The target was a bacterial HMA domain-containing protein: MNEITLPVTGMTCGGCVNSVHKVLTALPGVQSAEVTLTPGQARVVYDAARVDRPAMVQAVVDAGFGVSD

The starting binder was an antibody Fv, numbered sequentially along each chain (H: heavy, L: light, target residues unprefixed): VH: EVQLVESGGGLVQPGGSLRLSCAASGFTSSALNIHWVRQAPGKGLEWVAAIFTAIDETYYADSVKGRFTISADTSKNTAYLQMNSLRAEDTAVYYCSRVDGGSVEEVWGQGTLVTVSS VL: DIQMTQSPSSLSASVGDRVTITCRASQDIDEYLAWYQQKPGKAPKLLIYSTDNLESGVPSRFSGSRSGTDFTLTISSLQPEDFATYYCQQRYNDPQTFGQGTKVEIK

Structure prediction before any mutation:
């Protein structure tokens, strides 16, 4: 299993954190996601054979948030 | 140029209903993460409700639970606030707000006035 | 729910004065505290997000700080256009909550 930390932008509240968590954990191959407001980020444990960073970024963007460098 | 425009305010009697709209344009995501905030005349700001359309979740202030319903039609880029069982204390300017995921800048509408009076 | 206790309710100050406004959160909100300026008849304008980050286009005379659950907005040299009401907002948990506001009167 691999781990990645995505810097997430646009989260302003508890509902934002929950939204990012749910869209990431719904991806096939994501085992877990720990989403925080400070720092604004998602720490994701995932199977690199099934999911990659671009797919995780797209899920966050499609939920109405952003991912920075 | 991102915009939010509220509409649907007006005069209504106590116990009546109104539906407010928050039309979004210029945003890069089809998800609507919309908050409603109200301000009674001469008073401070009060958060009312939020919707997160990607996960189909809604949240409400205790003062409006059971009377107000937030919803959205993402095909029209519009959120709604259905206000039922209105009372004099619901009289306020209602604003909607959003942060665009491609920008950190917060966007507010100009507000729509709801007056609840006999 | 997290209560935000804002003080003072109003103040009068002269152009050039240093002005401070405080908010206290009823529990830990980390750094997720925003400050807004509102002029009569207009929507609130975000000044500061995440305690001390200036929103784009906000003059550098505005700054924010934190000590535990106590947050401060500072205007280092008050200008005539700063006549407004200021609100803090916690963005940590829903329902989000605002302080009751501070009206700043010039002269």
């Amino acid at each position: 299993m691999n781990e990645i930390t995505l810097p997430v932008t646009g989260m302003t509240c508890g509902g934002c954190v929950n939204s990012v968590h749910k869209v990431l954990t719904a991806l096939p191959g994501v085992q877990s996601a720990e989403v925080t407001l400070t720092p604004g980020q998602a720490r994701v444990v995932y199977d690199a054979a099934r999911v990659d960073r671009p797919a995780m970024v797209q899920a966050v963007v499609d939920a109405g948030f952003g991912v920075s460098d | 140029e991102v915009q939010l425009v509220e509409s649907g305010g007006g005069l209504v009697q106590p116990g009546g209903s109104l539906r407010l709209s928050c039309a979004a344009s210029g945003f890069t995501s089809s998800a609507l993460n919309i908050h409603w905030v109200r301000q009674a005349p001469g008073k401070g700001l009060e958060w009312v409700a939020a919707i997160f359309t990607a996960i189909d979740e809604t949240y409400y202030a205790d003062s409006v639970k059971g009377r107000f319903t937030i919803s959205a039609d993402t095909s029209k880029n519009t959120a709604y606030l259905q206000m039922n069982s209105l009372r004099a204390e619901d009289t306020a300017v209602y604003y909607c707000s959003r942060v665009d995921g491609g920008s950190v800048e917060e966007v507010w509408g100009q507000g729509t006035l709801v007056t609840v009076s006999s | 729910d997290i209560q935000m206790t804002q003080s003072p309710s109003s103040l009068s100050a002269s152009v050039g004065d240093r002005v401070t406004i405080t908010c206290r959160a009823s529990q830990d909100i980390d750094e997720y505290l925003a400050w807004y300026q509102q002029k009569p008849g207009k929507a609130p304008k975000l000044l500061i997000y995440s305690t001390d980050n200036l929103e784009s286009g906000v003059p550098s005379r505005f700054s924010g700080s934190r000590s535990g659950t106590d947050f401060t907005l500072t205007i280092s040299s008050l200008q005539p256009e700063d006549f407004a009401t200021y609100y803090c907002q916690q963005r940590y948990n829903d329902p989000q909550t605002f302080g009751q506001g501070t009206k700043v009167e010039i002269k």

All structures and binding effects were computed predictions, not measurements.

The first mutant was H:G101S+L:D94P. H:G101 had shared a backbone hydrogen bond with G64, while L:D94 had no stable target contact. Binding dropped, per the model. The serine rested against F65 without that bond, the proline made no contact, and L:Y32 picked up C13 and G14. Either edit may have altered its loop's shape. The start remained the working design.

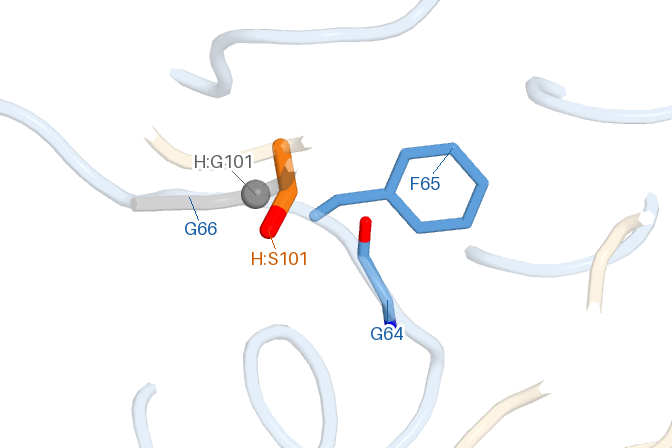
H:G101S beside G64, F65 and G66, with the old side chain gray, the new one orange and target residues blue. Only one of the repeated predictions is pictured each time, with dashes for its possible hydrogen bonds; the description keeps to bonds found in a majority of the models.

In H:F52Y+L:R91A, the original phenylalanine had lain against C13, G15 and C16, and the arginine against T12. With both edits installed, the model predicted a superior binder. The tyrosine kept G15, while the alanine touched C13 and formed a backbone hydrogen bond with G14. L:Y32 gained C13 and G14, and L:E31 bonded to the T38 backbone. Removing the bulky arginine may have let the light chain settle closer, though neither edit was tested alone. This became the working design.

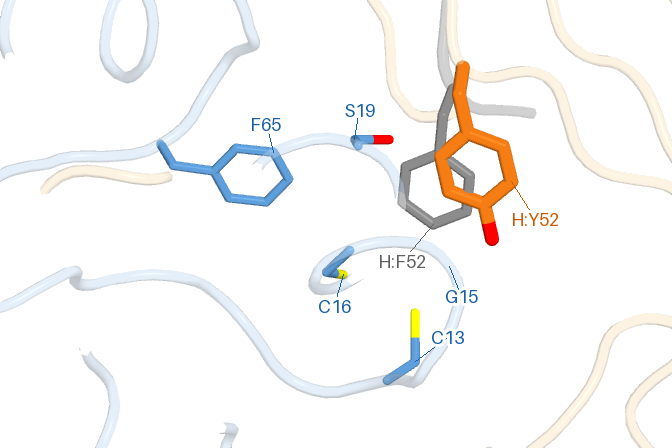
H:F52Y with C13, G15, C16, S19 and F65.

H:S29G+H:V104I changed a serine hydrogen-bonded to the V61 and G64 backbones and a valine touching T9. Compared with the working design, it gave equivalent predicted binding and was not kept. The glycine only grazed V61, the isoleucine held T9, and L:E31 lost its bond to the T38 backbone. A new backbone bond from H:A31 to D62 and contact between H:I55 and N18 may have compensated.

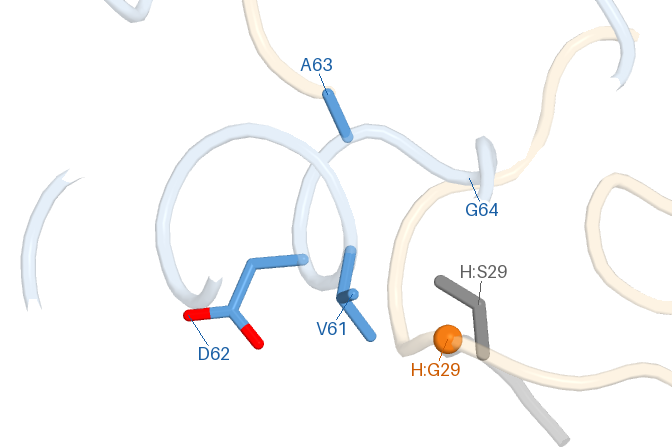
H:S29G beside V61, D62, A63 and G64.

H:S103T altered a CDR-H3 residue with no lasting target contact. Modelled binding held steady, and the edit was dropped. Threonine made no contact either, so its extra methyl group probably had nothing to grip.

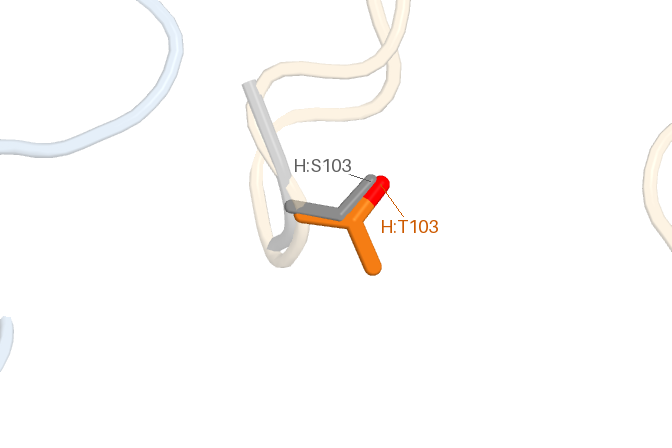
H:S103T, with no target residue close enough to draw.

Next came H:G102S+L:S50T+L:Y92F. L:S50 had touched L37 and hydrogen-bonded to T38, L:Y92 had brushed G14, and H:G102 had no regular partner. The model predicted an equivalent binder, so the working design stood. Threonine kept L37 but lost the T38 bond, and L:E31 lost its bond to that residue's backbone. Contacts at the other edited sites were unchanged. The T38 bonds appeared dispensable.

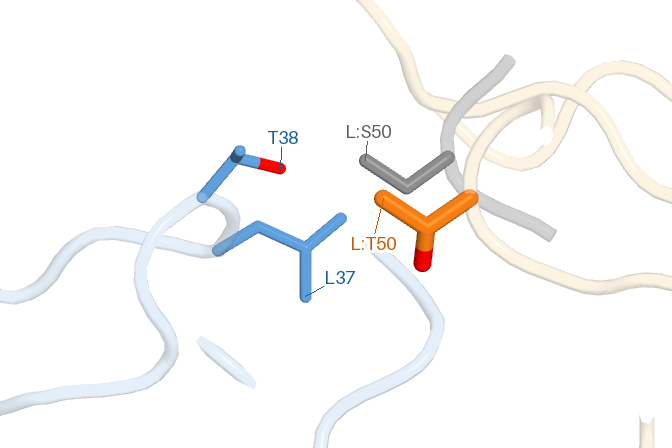
L:S50T next to L37 and T38.

L:S50F alone replaced the same serine beside L37 and T38. It produced looser predicted binding than the working design. The ring retained L37, and the same T38 bonds disappeared. Since the threonine mutant had tolerated those losses, the ring's bulk was the likelier problem.

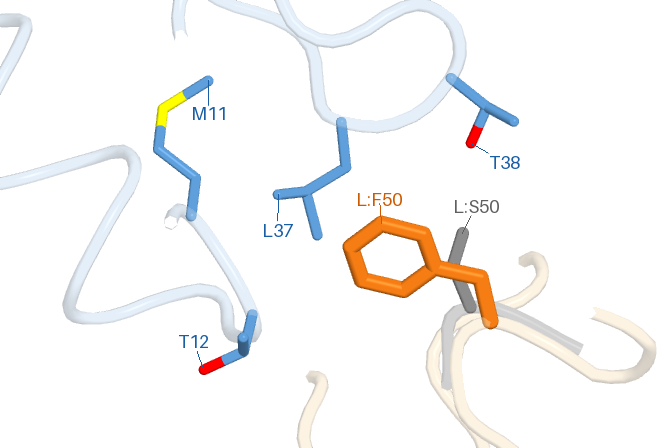
L:S50F with M11, T12, L37 and T38.

Of the residues changed in L:D30G+L:E31D+L:N93D, only L:E31 had engaged the target, through packing and hydrogen bonds to T38. Binding rose, per the model, and this became the working design. The shorter L:D31 merely skimmed L37 and T38, the other two made no contact, and L:S50 lost its T38 bond. These contacts did not explain the gain.

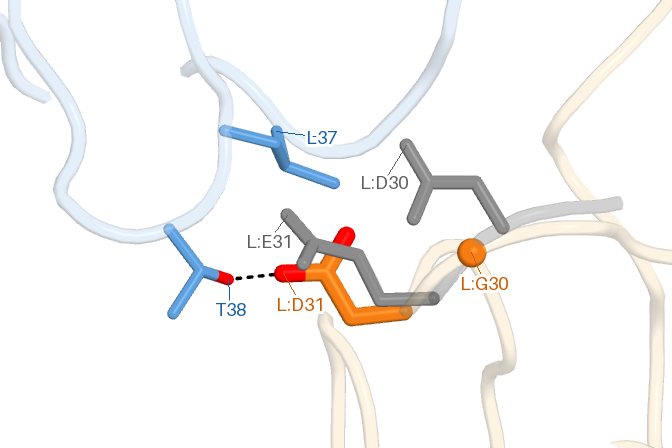
L:E31D and L:D30G, shown with L37 and T38.

H:V104S replaced a valine nestled against T9 and G10. With serine installed, the predicted binder was far inferior. The serine only grazed T12, and the antibody shifted. H:Y52 traded G15 for K22, H:I55 reached V23 and A26, and H:N33 and H:A54 let go of A63. A branched, nonpolar side chain here probably anchored the loop, consistent with the earlier tolerance of isoleucine.

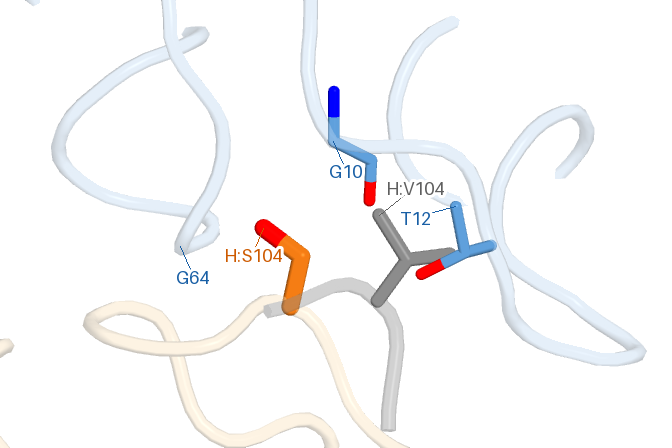
H:V104S near G10, T12 and G64, with the old binder laid onto the new pose.

Before H:Y52R+H:Y59N+L:S50N, H:Y52 had contacted C13 and G15, H:Y59 had brushed N18, and L:S50 had touched L37. The mutant gave much looser computed binding than the working design. Arginine kept only G15, H:N59 lost contact, and L:N50 stayed on L37. H:S29 gained a bond to G64, but H:V104 lost G10, and H:E57 lost its N18 hydrogen bond and K22 salt bridge. The added positive charge may have disturbed that polar network, though the three edits could not be separated.

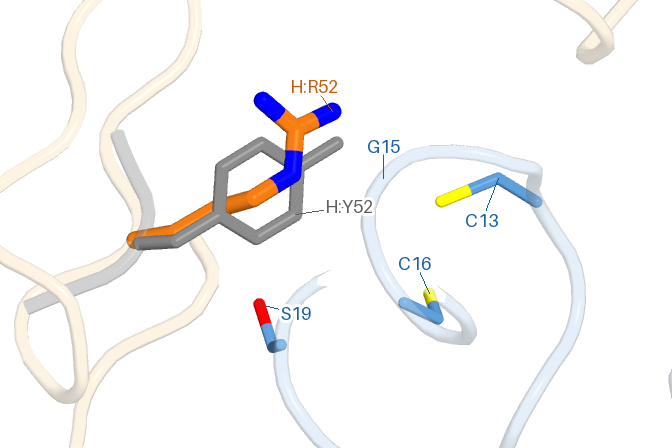
H:Y52R with C13, G15, C16 and S19.

H:G101Q+L:Y49F+L:Y92F changed a glycine whose backbone bonded to T9, a framework tyrosine against T12, and a tyrosine grazing G14. Modelled binding fell sharply. Glutamine leaned on G64 and F65, L:F49 only brushed M11, and H:V104 lost T9 and G10. L:F92 still grazed G14 and had been tolerated before, making the other two edits likelier causes.

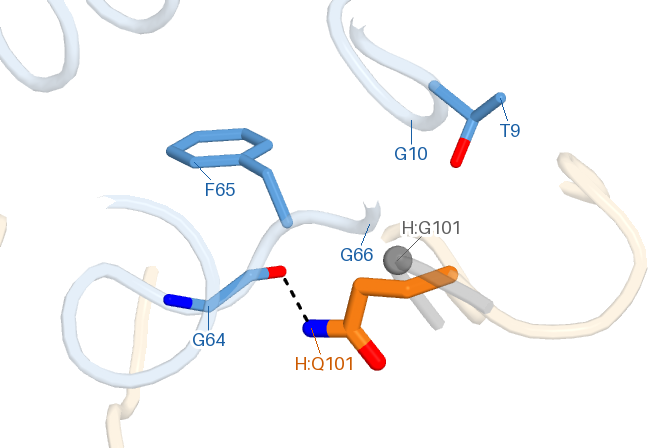
H:G101Q among T9, G10, G64, F65 and G66.

L:N53T changed a CDR-L2 residue with no persistent target contact. The resulting binder was predicted to be equivalent and was set aside. Threonine also stayed clear of the target, which probably explained the tie. Elsewhere, H:S29 gained a bond to G64 and H:I55 reached N18, while L:Y32 lost V17.

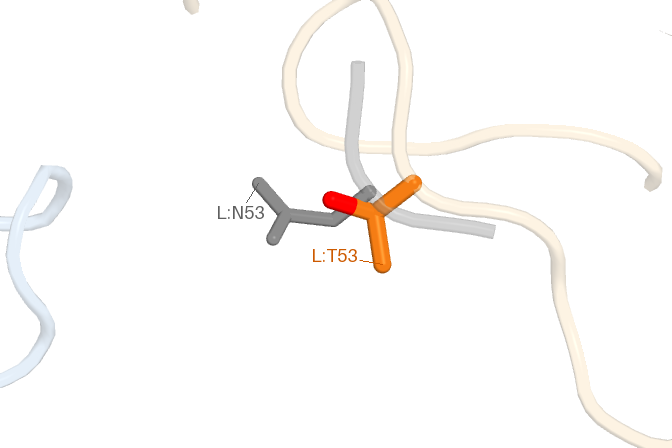
L:N53T, with no target residue in drawing range.

L:L33F replaced a CDR-L1 leucine that likewise lacked a target partner. It produced tighter predicted binding and became the working design. The phenylalanine made no contact itself, and the only gain was H:I55 against N18. The larger ring might have braced the loop carrying L:Y32, but the contacts did not establish a cause.

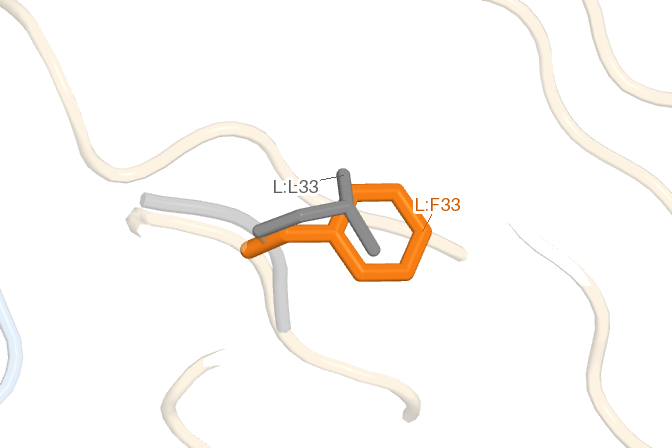
L:L33F, with no target residue near enough to show.

L:Y32V edited the neighboring tyrosine, which had spanned C13, G14, V17 and L37. Binding dropped steeply in the model. Valine retained only V17, and the antibody adopted a different pose. The broad aromatic ring had apparently bridged a patch that valine was too small to cover.

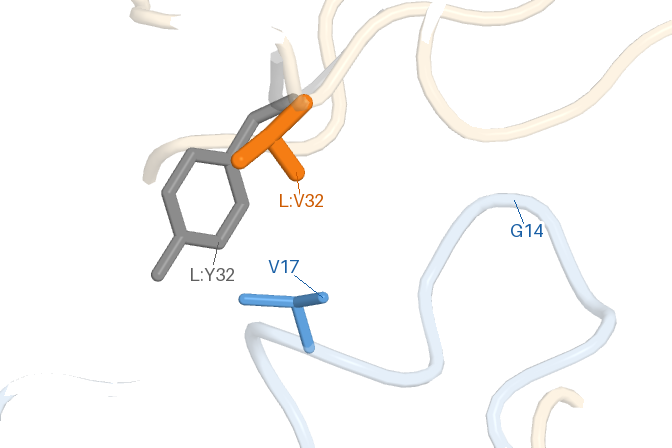
L:Y32V near G14 and V17, with the old binder laid onto the new pose.

In H:E57N+L:Y49T, the original glutamate had hydrogen-bonded to N18 and formed a salt bridge with K22, while the tyrosine had rested on T12. The model predicted a far inferior binder. Asparagine scarcely reached K22, although threonine kept T12. H:I55 lost N18, H:V104 lost T9, and H:G101 moved its backbone bond from T9 to G64. Losing the charge pair was a plausible cause, but the smaller L:T49 could have contributed.

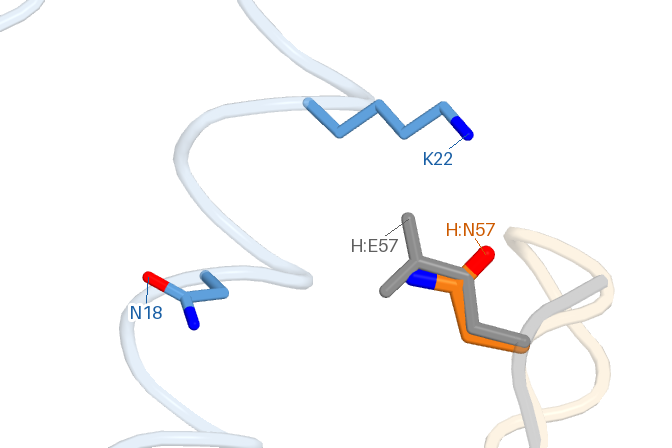
H:E57N beside N18 and K22.

H:V104G+L:S50I replaced the valine on T9 and G10 and the serine on L37. Against the working design, predicted binding was much looser. Glycine kept only a faint touch on G10, while isoleucine stayed on L37. H:G101 gained a backbone bond with G66, and H:I55 lost N18. Earlier single edits suggested two possible costs: lost packing from H:V104 and excess bulk in place of L:S50.

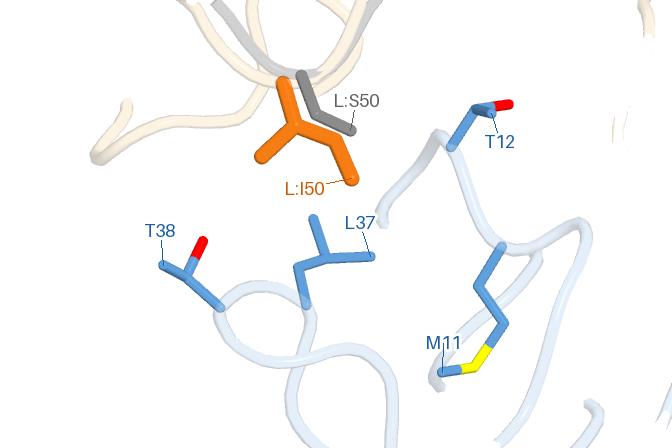
L:S50I with M11, T12, L37 and T38.

H:G101N changed the glycine whose backbone bonded to T9. Computed binding held steady, and the edit was not adopted. Asparagine lightly touched G64 and H:V104 lost T9, but H:G102 took over the backbone bond to T9, perhaps compensating. Glycine therefore seemed replaceable, although the serine and glutamine mutants, both carrying other edits, had fared worse.

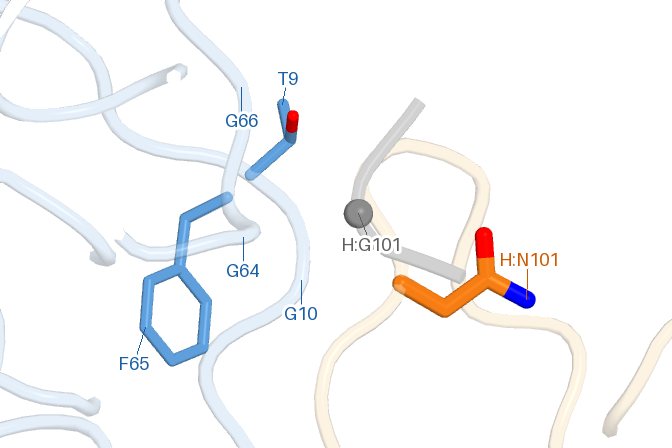
H:G101N among T9, G10, G64, F65 and G66.

The best design carried H:F52Y+L:D30G+L:E31D+L:L33F+L:R91A+L:N93D and was predicted to bind far better than the start, with a confidently modelled interface: VH: EVQLVESGGGLVQPGGSLRLSCAASGFTSSALNIHWVRQAPGKGLEWVAAIYTAIDETYYADSVKGRFTISADTSKNTAYLQMNSLRAEDTAVYYCSRVDGGSVEEVWGQGTLVTVSS VL: DIQMTQSPSSLSASVGDRVTITCRASQDIGDYFAWYQQKPGKAPKLLIYSTDNLESGVPSRFSGSRSGTDFTLTISSLQPEDFATYYCQQAYDDPQTFGQGTKVEIK

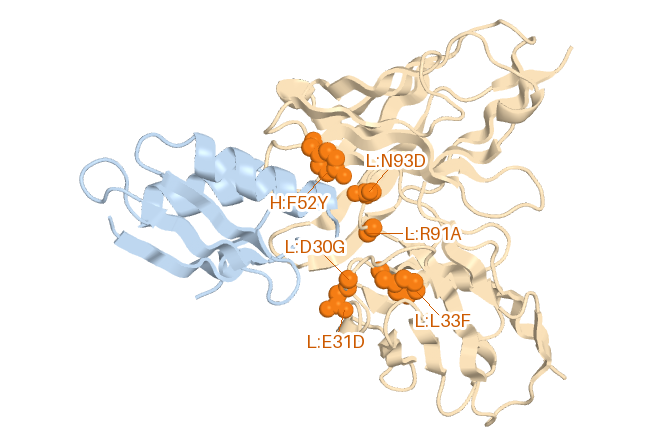
The final complex, with the target pale blue, the binder pale orange and side chains that differ from the start as orange spheres.

The predictions favored a binder that fitted closely around the target's stretch from T9 to V17. That meant a broad aromatic at L:Y32, a branched nonpolar residue at H:V104, and the jointly introduced small L:A91 and aromatic H:Y52, with L:Y49 resting on T12. Along the helix, they favored an acidic H:E57 facing N18 and K22, beside the nonpolar H:I55. H:S29, H:A31, H:N33 and H:A54 held the edge at V61 and A63, though only H:S29 was varied. Hydrogen bonds to T38 seemed optional, even though L:D31 formed one in the final model, and L:L33F helped without touching the target.

The predictions argued against shrinking L:Y32 or H:V104 and against a bulky replacement for L:S50. With less certainty, because the edits came in groups, they also disfavored neutralizing H:E57, putting arginine in place of H:Y52, or replacing L:Y49.